An antibody Fv modelled against a Marinococcus HPr family protein

The target is an HPr family phosphocarrier protein from Marinococcus.

Target sequence: MREVIVNIDSKQTISELSNLLQPFKAEVYLRKASEGNVQEINLKSFLGLVSTRLENGERVYLLAEGEDKEKALDAVEEYLS

Starting Fv: VH: EVQLVQSGAEVKKPGASVKVSCKASGYYFIFFNMYWVRQAPGQGLEWIGEIKAANGETNFNEKFKSRATLTVDTSTSTAYLELSSLRSEDTAVYYCARGKQMSYWGQGTLVTVSS VL: DIQMTQSPSSLSASVGDRVTITCKASQNVNKVLAWFQQKPGKAPKGLIRSASLLSSGVPSRFSGSGSGTDFTLTISSLQPEDFATYYCQQSNSTPWTFGQGTKVEIK

Computed backbone of the complex, before any changes:
């Protein structure tokens, strides 16, 4: 699990994460607090992504499963930081 | 494991150029920016510029923009810094670093400029 | 350009001491601030990212805090291997800029 403080510019979109992740076999999930609950989003899922809002300064957690999970986590962390 | 291995030390005369290489391994090269930083003897750190490995797009510290060239070769996962019109003030250790938070650094390349 | 000013420029401390280093930005850098450790003859090593997040493999005695313009690196119980120079760095606005460094020496 990797902890990230969101820092994305106005030209970055969360939906671009699905495209960034296509070369990886790993499944990557983002967890954040939402209204007293934990929301988990599959970053390869377009439906999950379009319903998700990330704001700069927000603390989120990244998880991954699969053989290339560490490389996939590296790429997502770079994108969101 | 992420590794950045830089080319060896160089001695140059004023007015010459130097090209420092930084070979990356252990990650997907095109997903990260490469950053270049230098440190003059006994002094702090100075950002030179960055290059996006995916497309070669660069952004420079204005101080170096007229003399610095950043390139990548994606087939060898290698980034290059070229600095032209060298002066004695350019004597420094030159580092490459991966990513916006500069979490991984090369070992440094000493460039000495003397007449 | 955003100037990063560290305080103090140097300090002497003993093993076991609590050490606090501050970094002030001339403009708001949000939380986009990192801390680095550098030993003589070595490349810098990342300690803290995003103002407060420990880099991989960094001991929990290191902590960072702050947002905006005022930031702090704390070493809760100084160890022999912690004698080094420490730099803050902002990457909120180009050019990326570093503090002038804080040298932590053995007393």
């Amino acid at each position: 699990m990797r902890e990230v403080i969101v820092n994305i510019d106005s030209k970055q979109t969360i939906s671009e994460l699905s495209n960034l992740l296509q070369p990886f076999k790993a499944e990557v999930y983002l967890r954040k607090a939402s209204e007293g609950n934990v929301q988990e989003i599959n970053l390869k899922s377009f439906l999950g992504l379009v319903s998700t809002r990330l704001e700069n300064g927000e603390r989120v957690y990244l998880l991954a499963e699969g053989e290339d999970k560490e490389k996939a986590l590296d790429a997502v962390e770079e994108y969101l930081s | 494991e992420v590794q950045l291995v830089q080319s060896g030390a160089e001695v140059k005369k004023p007015g010459a150029s130097v090209k420092v290489s930084c070979k990356a391994s252990g990650y997907y090269f095109i997903f990260f920016n490469m950053y270049w930083v230098r440190q003059a003897p006994g002094q702090g750190l100075e950002w030179i510029g960055e290059i996006k490995a995916a497309n070669g797009e660069t952004n420079f510290n204005e101080k170096f923009k007229s003399r610095a060239t950043l390139t990548v070769d994606t087939s060898t996962s290698t980034a290059y810094l070229e600095l032209s019109s060298l002066r004695s003030e350019d004597t420094a250790v030159y580092y490459c670093a991966r990513g916006k938070q500069m979490s991984y650094w090369g070992q440094g390349t000493l460039v000495t400029v003397s007449s | 350009d955003i100037q990063m000013t560290q305080s103090p420029s140097s300090l002497s401390a003993s093993v076991g001491d609590r050490v606090t280093i501050t970094c002030k930005a001339s403009q708001n850098v949000n939380k986009v601030l990192a801390w680095f450790q550098q030993k003589p003859g070595k490349a810098p090593k990342g300690l803290i990212r995003s103002a407060s997040l420990l880099s991989s493999g960094v001991p929990s005695r290191f902590s960072g805090s702050g947002s905006g313009t005022d930031f702090t690196l704390t070493i809760s119980s100084l160890q022999p291997e912690d004698f080094a120079t420490y730099y803050c760095q902002q990457s909120n606005s180009t050019p990326w800029t570093f503090g002038q460094g804080t040298k932590v020496e053995i007393k």

The site spans a helical face, including Leu20 and Lys71 to Tyr79, the adjoining Pro23, Phe24 and terminal Ser81, and a strand edge running from Arg2 toward Asn7. Numbering is sequential along each chain. Antibody residues are labelled heavy-chain or light-chain; unlabelled residues belong to the target. All structures and binding effects here are predictions, and none has been measured. Each variant is built on and compared with the current lead, initially the starting Fv.

Variant 1. With histidine in place of heavy-chain Gly99 and methionine in place of light-chain Ser52, predicted binding is greatly reduced. The original residues only graze Glu78 and Arg59, respectively. The variant has no reliable modelled pose, so crowding by either larger side chain is only a possibility. The starting Fv remains the lead.

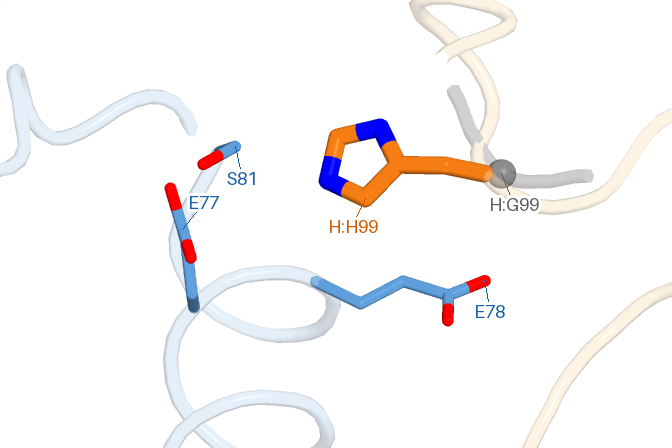
Histidine in place of heavy-chain Gly99 near Glu77, Glu78 and Ser81, with the old side chain gray, the new one orange and target residues blue. In every panel, a dashed line is a polar contact in that particular model; some don't hold up in repeat predictions, and the text doesn't count them.

Variant 2. Glycine in place of heavy-chain Phe31 is superior by the score. The ring lay against Pro23 and Phe24, whereas glycine just brushes Leu20. Losing that packing does not explain the gain. This variant becomes the current lead.

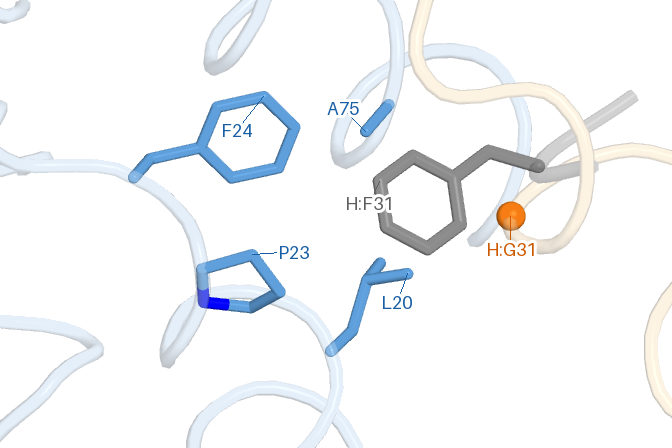
Glycine in place of heavy-chain Phe31, with Leu20, Pro23, Phe24 and Ala75.

Variant 3. With tyrosine in place of heavy-chain Gly31 and phenylalanine in place of light-chain Lys31, predicted affinity increases. The tyrosine rests on Leu20, Phe24 and Ala75 and hydrogen-bonds to the Leu20 backbone. The phenylalanine extends lysine's contact with Ile5 to Val6, Asn7 and Gly57. Both rings plausibly suit these largely nonpolar patches, though their contributions cannot be separated. Both are carried forward.

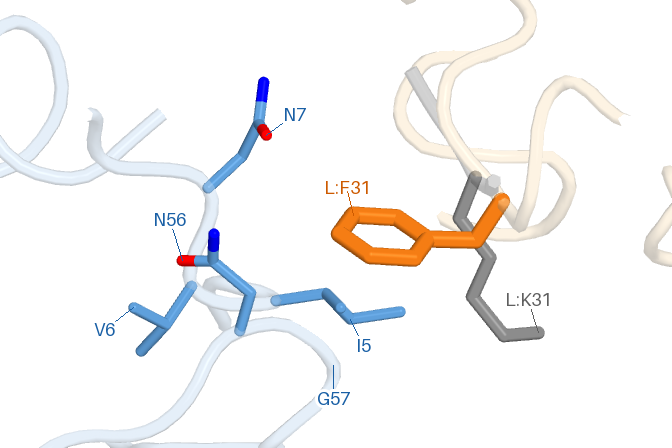
Phenylalanine in place of light-chain Lys31, with Ile5, Val6, Asn7, Asn56 and Gly57.

Variant 4. Leucine in place of heavy-chain Phe32, with isoleucine in place of light-chain Val32, makes the modelled interface deteriorate sharply. Isoleucine fits more closely against Asn7, but leucine keeps only Glu78 of the ring's partners, losing Asp74. Heavy-chain Tyr31 also leaves Phe24 and Ala75, suggesting that the neighbouring ring helps position it. The lead is unchanged.

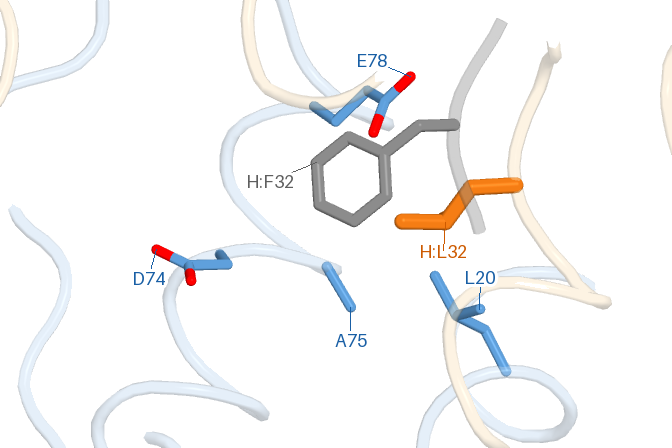
Leucine in place of heavy-chain Phe32, with Leu20, Asp74, Ala75 and Glu78.

Variant 5. The variant with histidine in place of heavy-chain Gln101 and leucine in place of light-chain Val32 is expected to be a stronger binder. Glutamine engaged only Ser81; histidine packs against and hydrogen-bonds to both Ser81 and Glu77. Leucine settles on Asn7, which valine scarcely reached, and heavy-chain Arg98 regains a salt bridge to Asp74 seen in the starting Fv. Either substitution may account for the gain, and both join the lead.

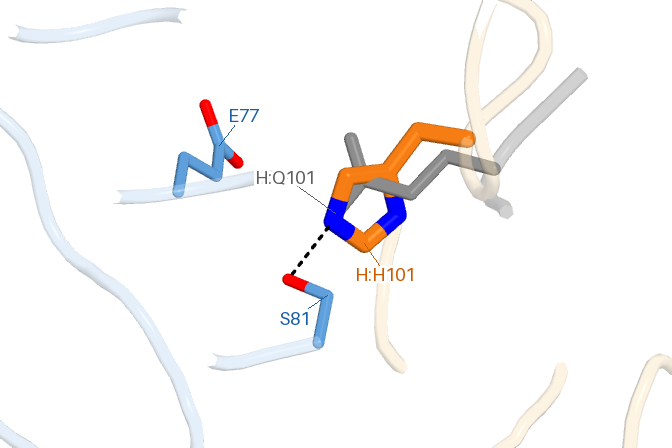
Histidine in place of heavy-chain Gln101, with Glu77 and Ser81.

Variant 6. Valine in place of light-chain Leu33 leaves predicted binding essentially unchanged. Neither residue makes lasting contact with the target, and added packing of light-chain Arg49 on Glu77 brings no evident benefit. Leucine stays.

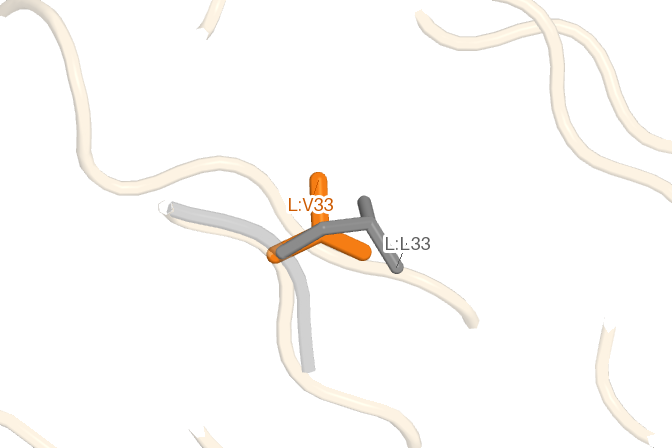
Valine in place of light-chain Leu33, with no target residue close enough to draw.

Variant 7. With phenylalanine in place of heavy-chain Tyr31 and proline in place of heavy-chain His101, predicted affinity decreases steeply. Lacking the hydroxyl, phenylalanine loses the Leu20 hydrogen bond and packs against Leu20 alone. Proline, which cannot donate a hydrogen bond, gives up Glu77 and Ser81. Two hydrogen bonds to Glu78 also disappear. Either substitution could be responsible, and neither is kept.

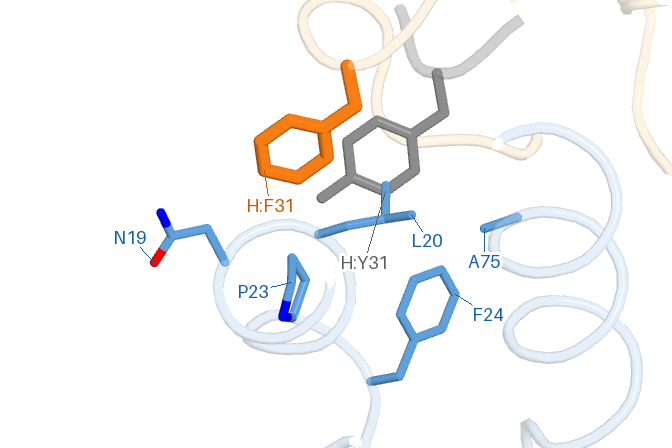
Phenylalanine in place of heavy-chain Tyr31, with Asn19, Leu20, Pro23, Phe24 and Ala75.

Variant 8. Histidine in place of heavy-chain Arg98, together with lysine in place of light-chain Leu32, is inferior by the score. Lysine trades packing on Asn7 for a hydrogen bond to it. Histidine, shorter than arginine and mostly uncharged, loses the Asp74 salt bridge, a plausible source of the decline. The current lead stands.

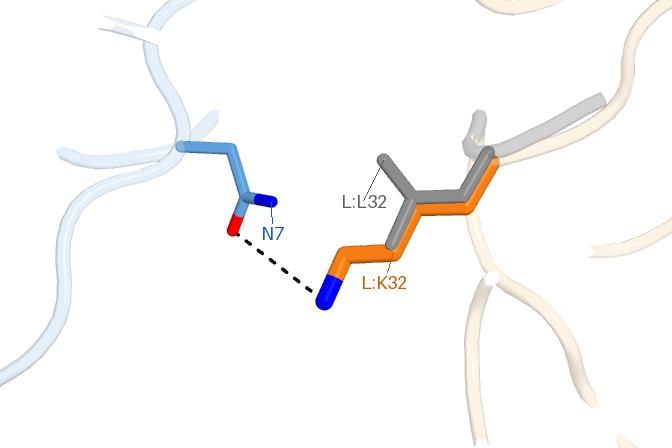
Lysine in place of light-chain Leu32, with Asn7.

Variant 9. With threonine in place of heavy-chain Ile30 and proline in place of heavy-chain Ala53, the modelled interface improves. Neither position holds a steady target contact before or after. Elsewhere, the heavy-chain Gly26 backbone gains a hydrogen bond to Lys71 and light-chain Arg49 packs on Glu77, while heavy-chain Tyr31 leaves Pro23. An indirect effect on loop shape is possible. The pair is carried forward.

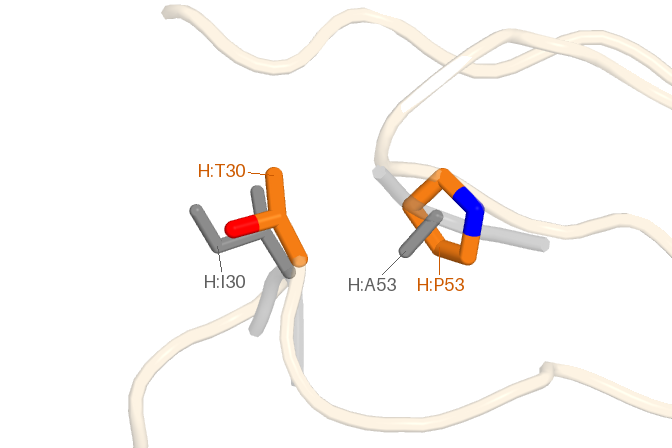
Threonine in place of heavy-chain Ile30 and proline in place of heavy-chain Ala53, with no target residue close enough to draw.

Variant 10. Phenylalanine in place of heavy-chain Gly26 and arginine in place of heavy-chain Lys100 leave predicted binding about the same. The bond to Lys71 uses the antibody backbone and survives. Arginine retains most of lysine's contacts with Glu78 and Ser81, losing the bond to the Glu78 backbone, so either long, basic side chain seems acceptable. The lead is retained.

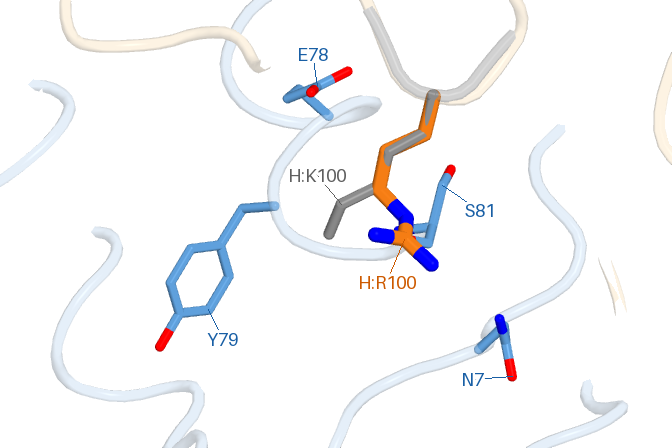
Arginine in place of heavy-chain Lys100, with Asn7, Glu78, Tyr79 and Ser81.

Variant 11. Phenylalanine in place of heavy-chain Arg98 is expected to give a much weaker binder. The neutral ring cannot replace the salt bridge to Asp74 and finds no stable partner; the bond from heavy-chain Gly26 to Lys71 also goes. This lone substitution ties the loss to the position, probably through its charge pairing. Arginine stays.

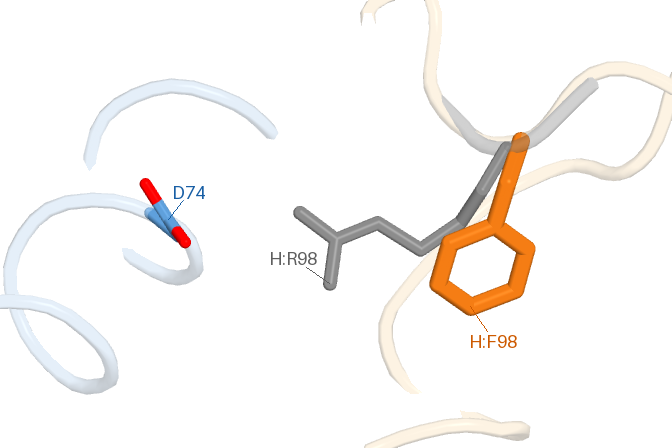
Phenylalanine in place of heavy-chain Arg98, with Asp74.

Variant 12. With alanine in place of heavy-chain Tyr31 and serine in place of light-chain Phe31, predicted binding is severely reduced. Alanine merely skims Leu20 and Glu78, giving up tyrosine's packing and hydrogen bond, and serine loses Ile5, Asn7 and Gly57. The Asp74 salt bridge and bonds to Lys71 and Glu78 vanish too, suggesting that stripping both rings loosens the whole interface. Neither substitution is kept.

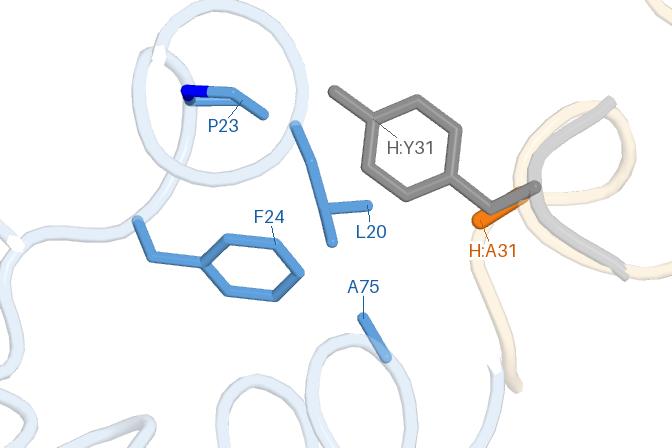
Alanine in place of heavy-chain Tyr31, with Leu20, Pro23, Phe24 and Ala75.

Variant 13. Alanine in place of heavy-chain Arg98, with glycine in place of light-chain Leu32, is far inferior by the score. The Asp74 salt bridge and leucine's packing on Asn7 are both lost. Light-chain Phe31 also slips from Asn7 and Gly57, and light-chain Leu53 from Ile5, so the damage may involve both chains. The lead holds.

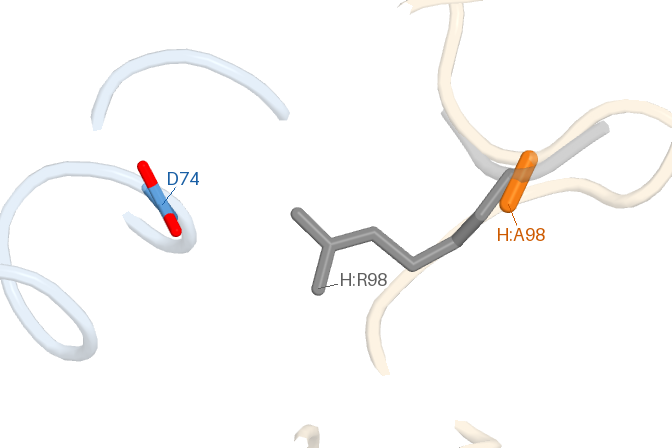
Alanine in place of heavy-chain Arg98, with Asp74.

Variant 14. With tyrosine in place of heavy-chain Gly26 and methionine in place of light-chain Ser50, the modelled interface deteriorates markedly. Tyrosine loses the backbone bond to Lys71, while methionine adds Val4 and Ser81 to serine's contact with Ile5. Since phenylalanine was tolerated at heavy-chain position 26, methionine may be too bulky here, but it is not tested alone. Both are discarded.

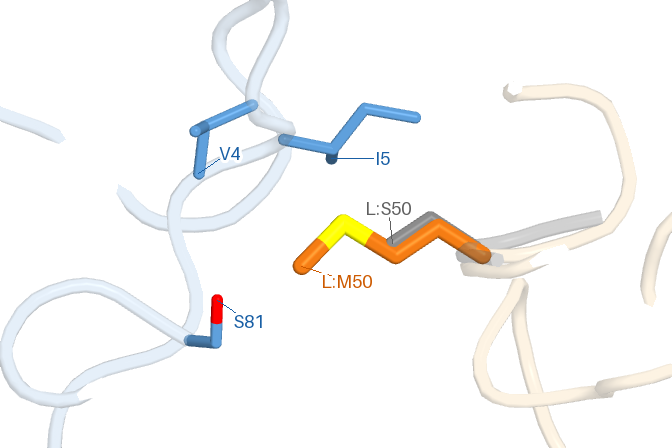
Methionine in place of light-chain Ser50, with Val4, Ile5 and Ser81.

Variant 15. With histidine in place of heavy-chain Tyr31 and tyrosine in place of light-chain Phe31, predicted affinity decreases. Histidine keeps Leu20 and Phe24 but loses Ala75 and the backbone hydrogen bond, perhaps for lack of reach. The new tyrosine keeps Ile5 and Gly57, exchanging packing on Asn7 for a bond to the Val6 backbone. The lead keeps its original rings.

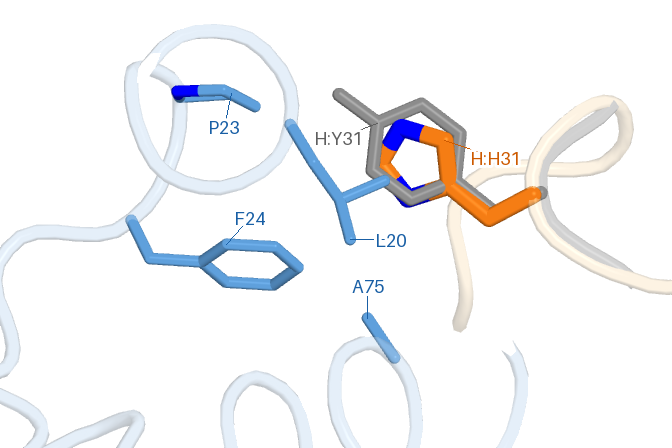
Histidine in place of heavy-chain Tyr31, with Leu20, Pro23, Phe24 and Ala75.

Variant 16. Proline in place of heavy-chain Gly26 and phenylalanine in place of light-chain Leu53 greatly reduce predicted binding. Glycine bonded to Lys71, and leucine lay along Glu3, Val4 and Ile5. Proline could distort its loop, or the ring could crowd the strand, but no dependable pose emerges to distinguish these explanations. Neither is adopted.

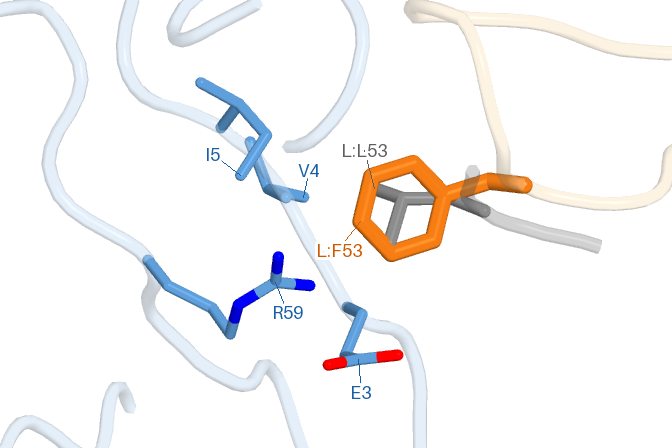
Phenylalanine in place of light-chain Leu53, with Glu3, Val4, Ile5 and Arg59.

The best design is variant 9, with a confidently modelled interface and predicted binding far better than the start. It carries heavy-chain Thr30, Tyr31, Pro53 and His101, and light-chain Phe31 and Leu32.

Final Fv: VH: EVQLVQSGAEVKKPGASVKVSCKASGYYFTYFNMYWVRQAPGQGLEWIGEIKPANGETNFNEKFKSRATLTVDTSTSTAYLELSSLRSEDTAVYYCARGKHMSYWGQGTLVTVSS VL: DIQMTQSPSSLSASVGDRVTITCKASQNVNFLLAWFQQKPGKAPKGLIRSASLLSSGVPSRFSGSGSGTDFTLTISSLQPEDFATYYCQQSNSTPWTFGQGTKVEIK

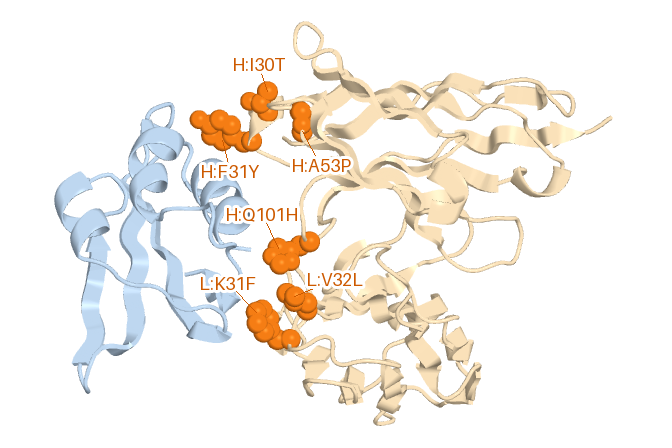
The final complex, with the target pale blue, the antibody pale orange and side chains that differ from the start as orange spheres.

On the helical face, the predictions favor heavy-chain Arg98 paired with Asp74; every replacement tried fares worse. They also favor heavy-chain Tyr31 on the nonpolar patch around Leu20, heavy-chain Phe32 against Asp74 and Glu78, lysine or arginine at heavy-chain position 100, and a hydrogen-bonding heavy-chain His101 between Glu77 and Ser81. Heavy-chain Thr30 and Pro53 appear to help indirectly.

Along the strand, they favor nonpolar packing by light-chain Phe31, Leu32 and Leu53, with light-chain Arg49 pairing with nearby Glu77. They disfavor removing the charge at heavy-chain position 98, trimming the lead's aromatic contacts, or enlarging heavy-chain Gly99 and light-chain Ser50, Ser52 and Leu53. Apart from the need for heavy-chain Arg98, these preferences rest largely on paired substitutions and are less certain.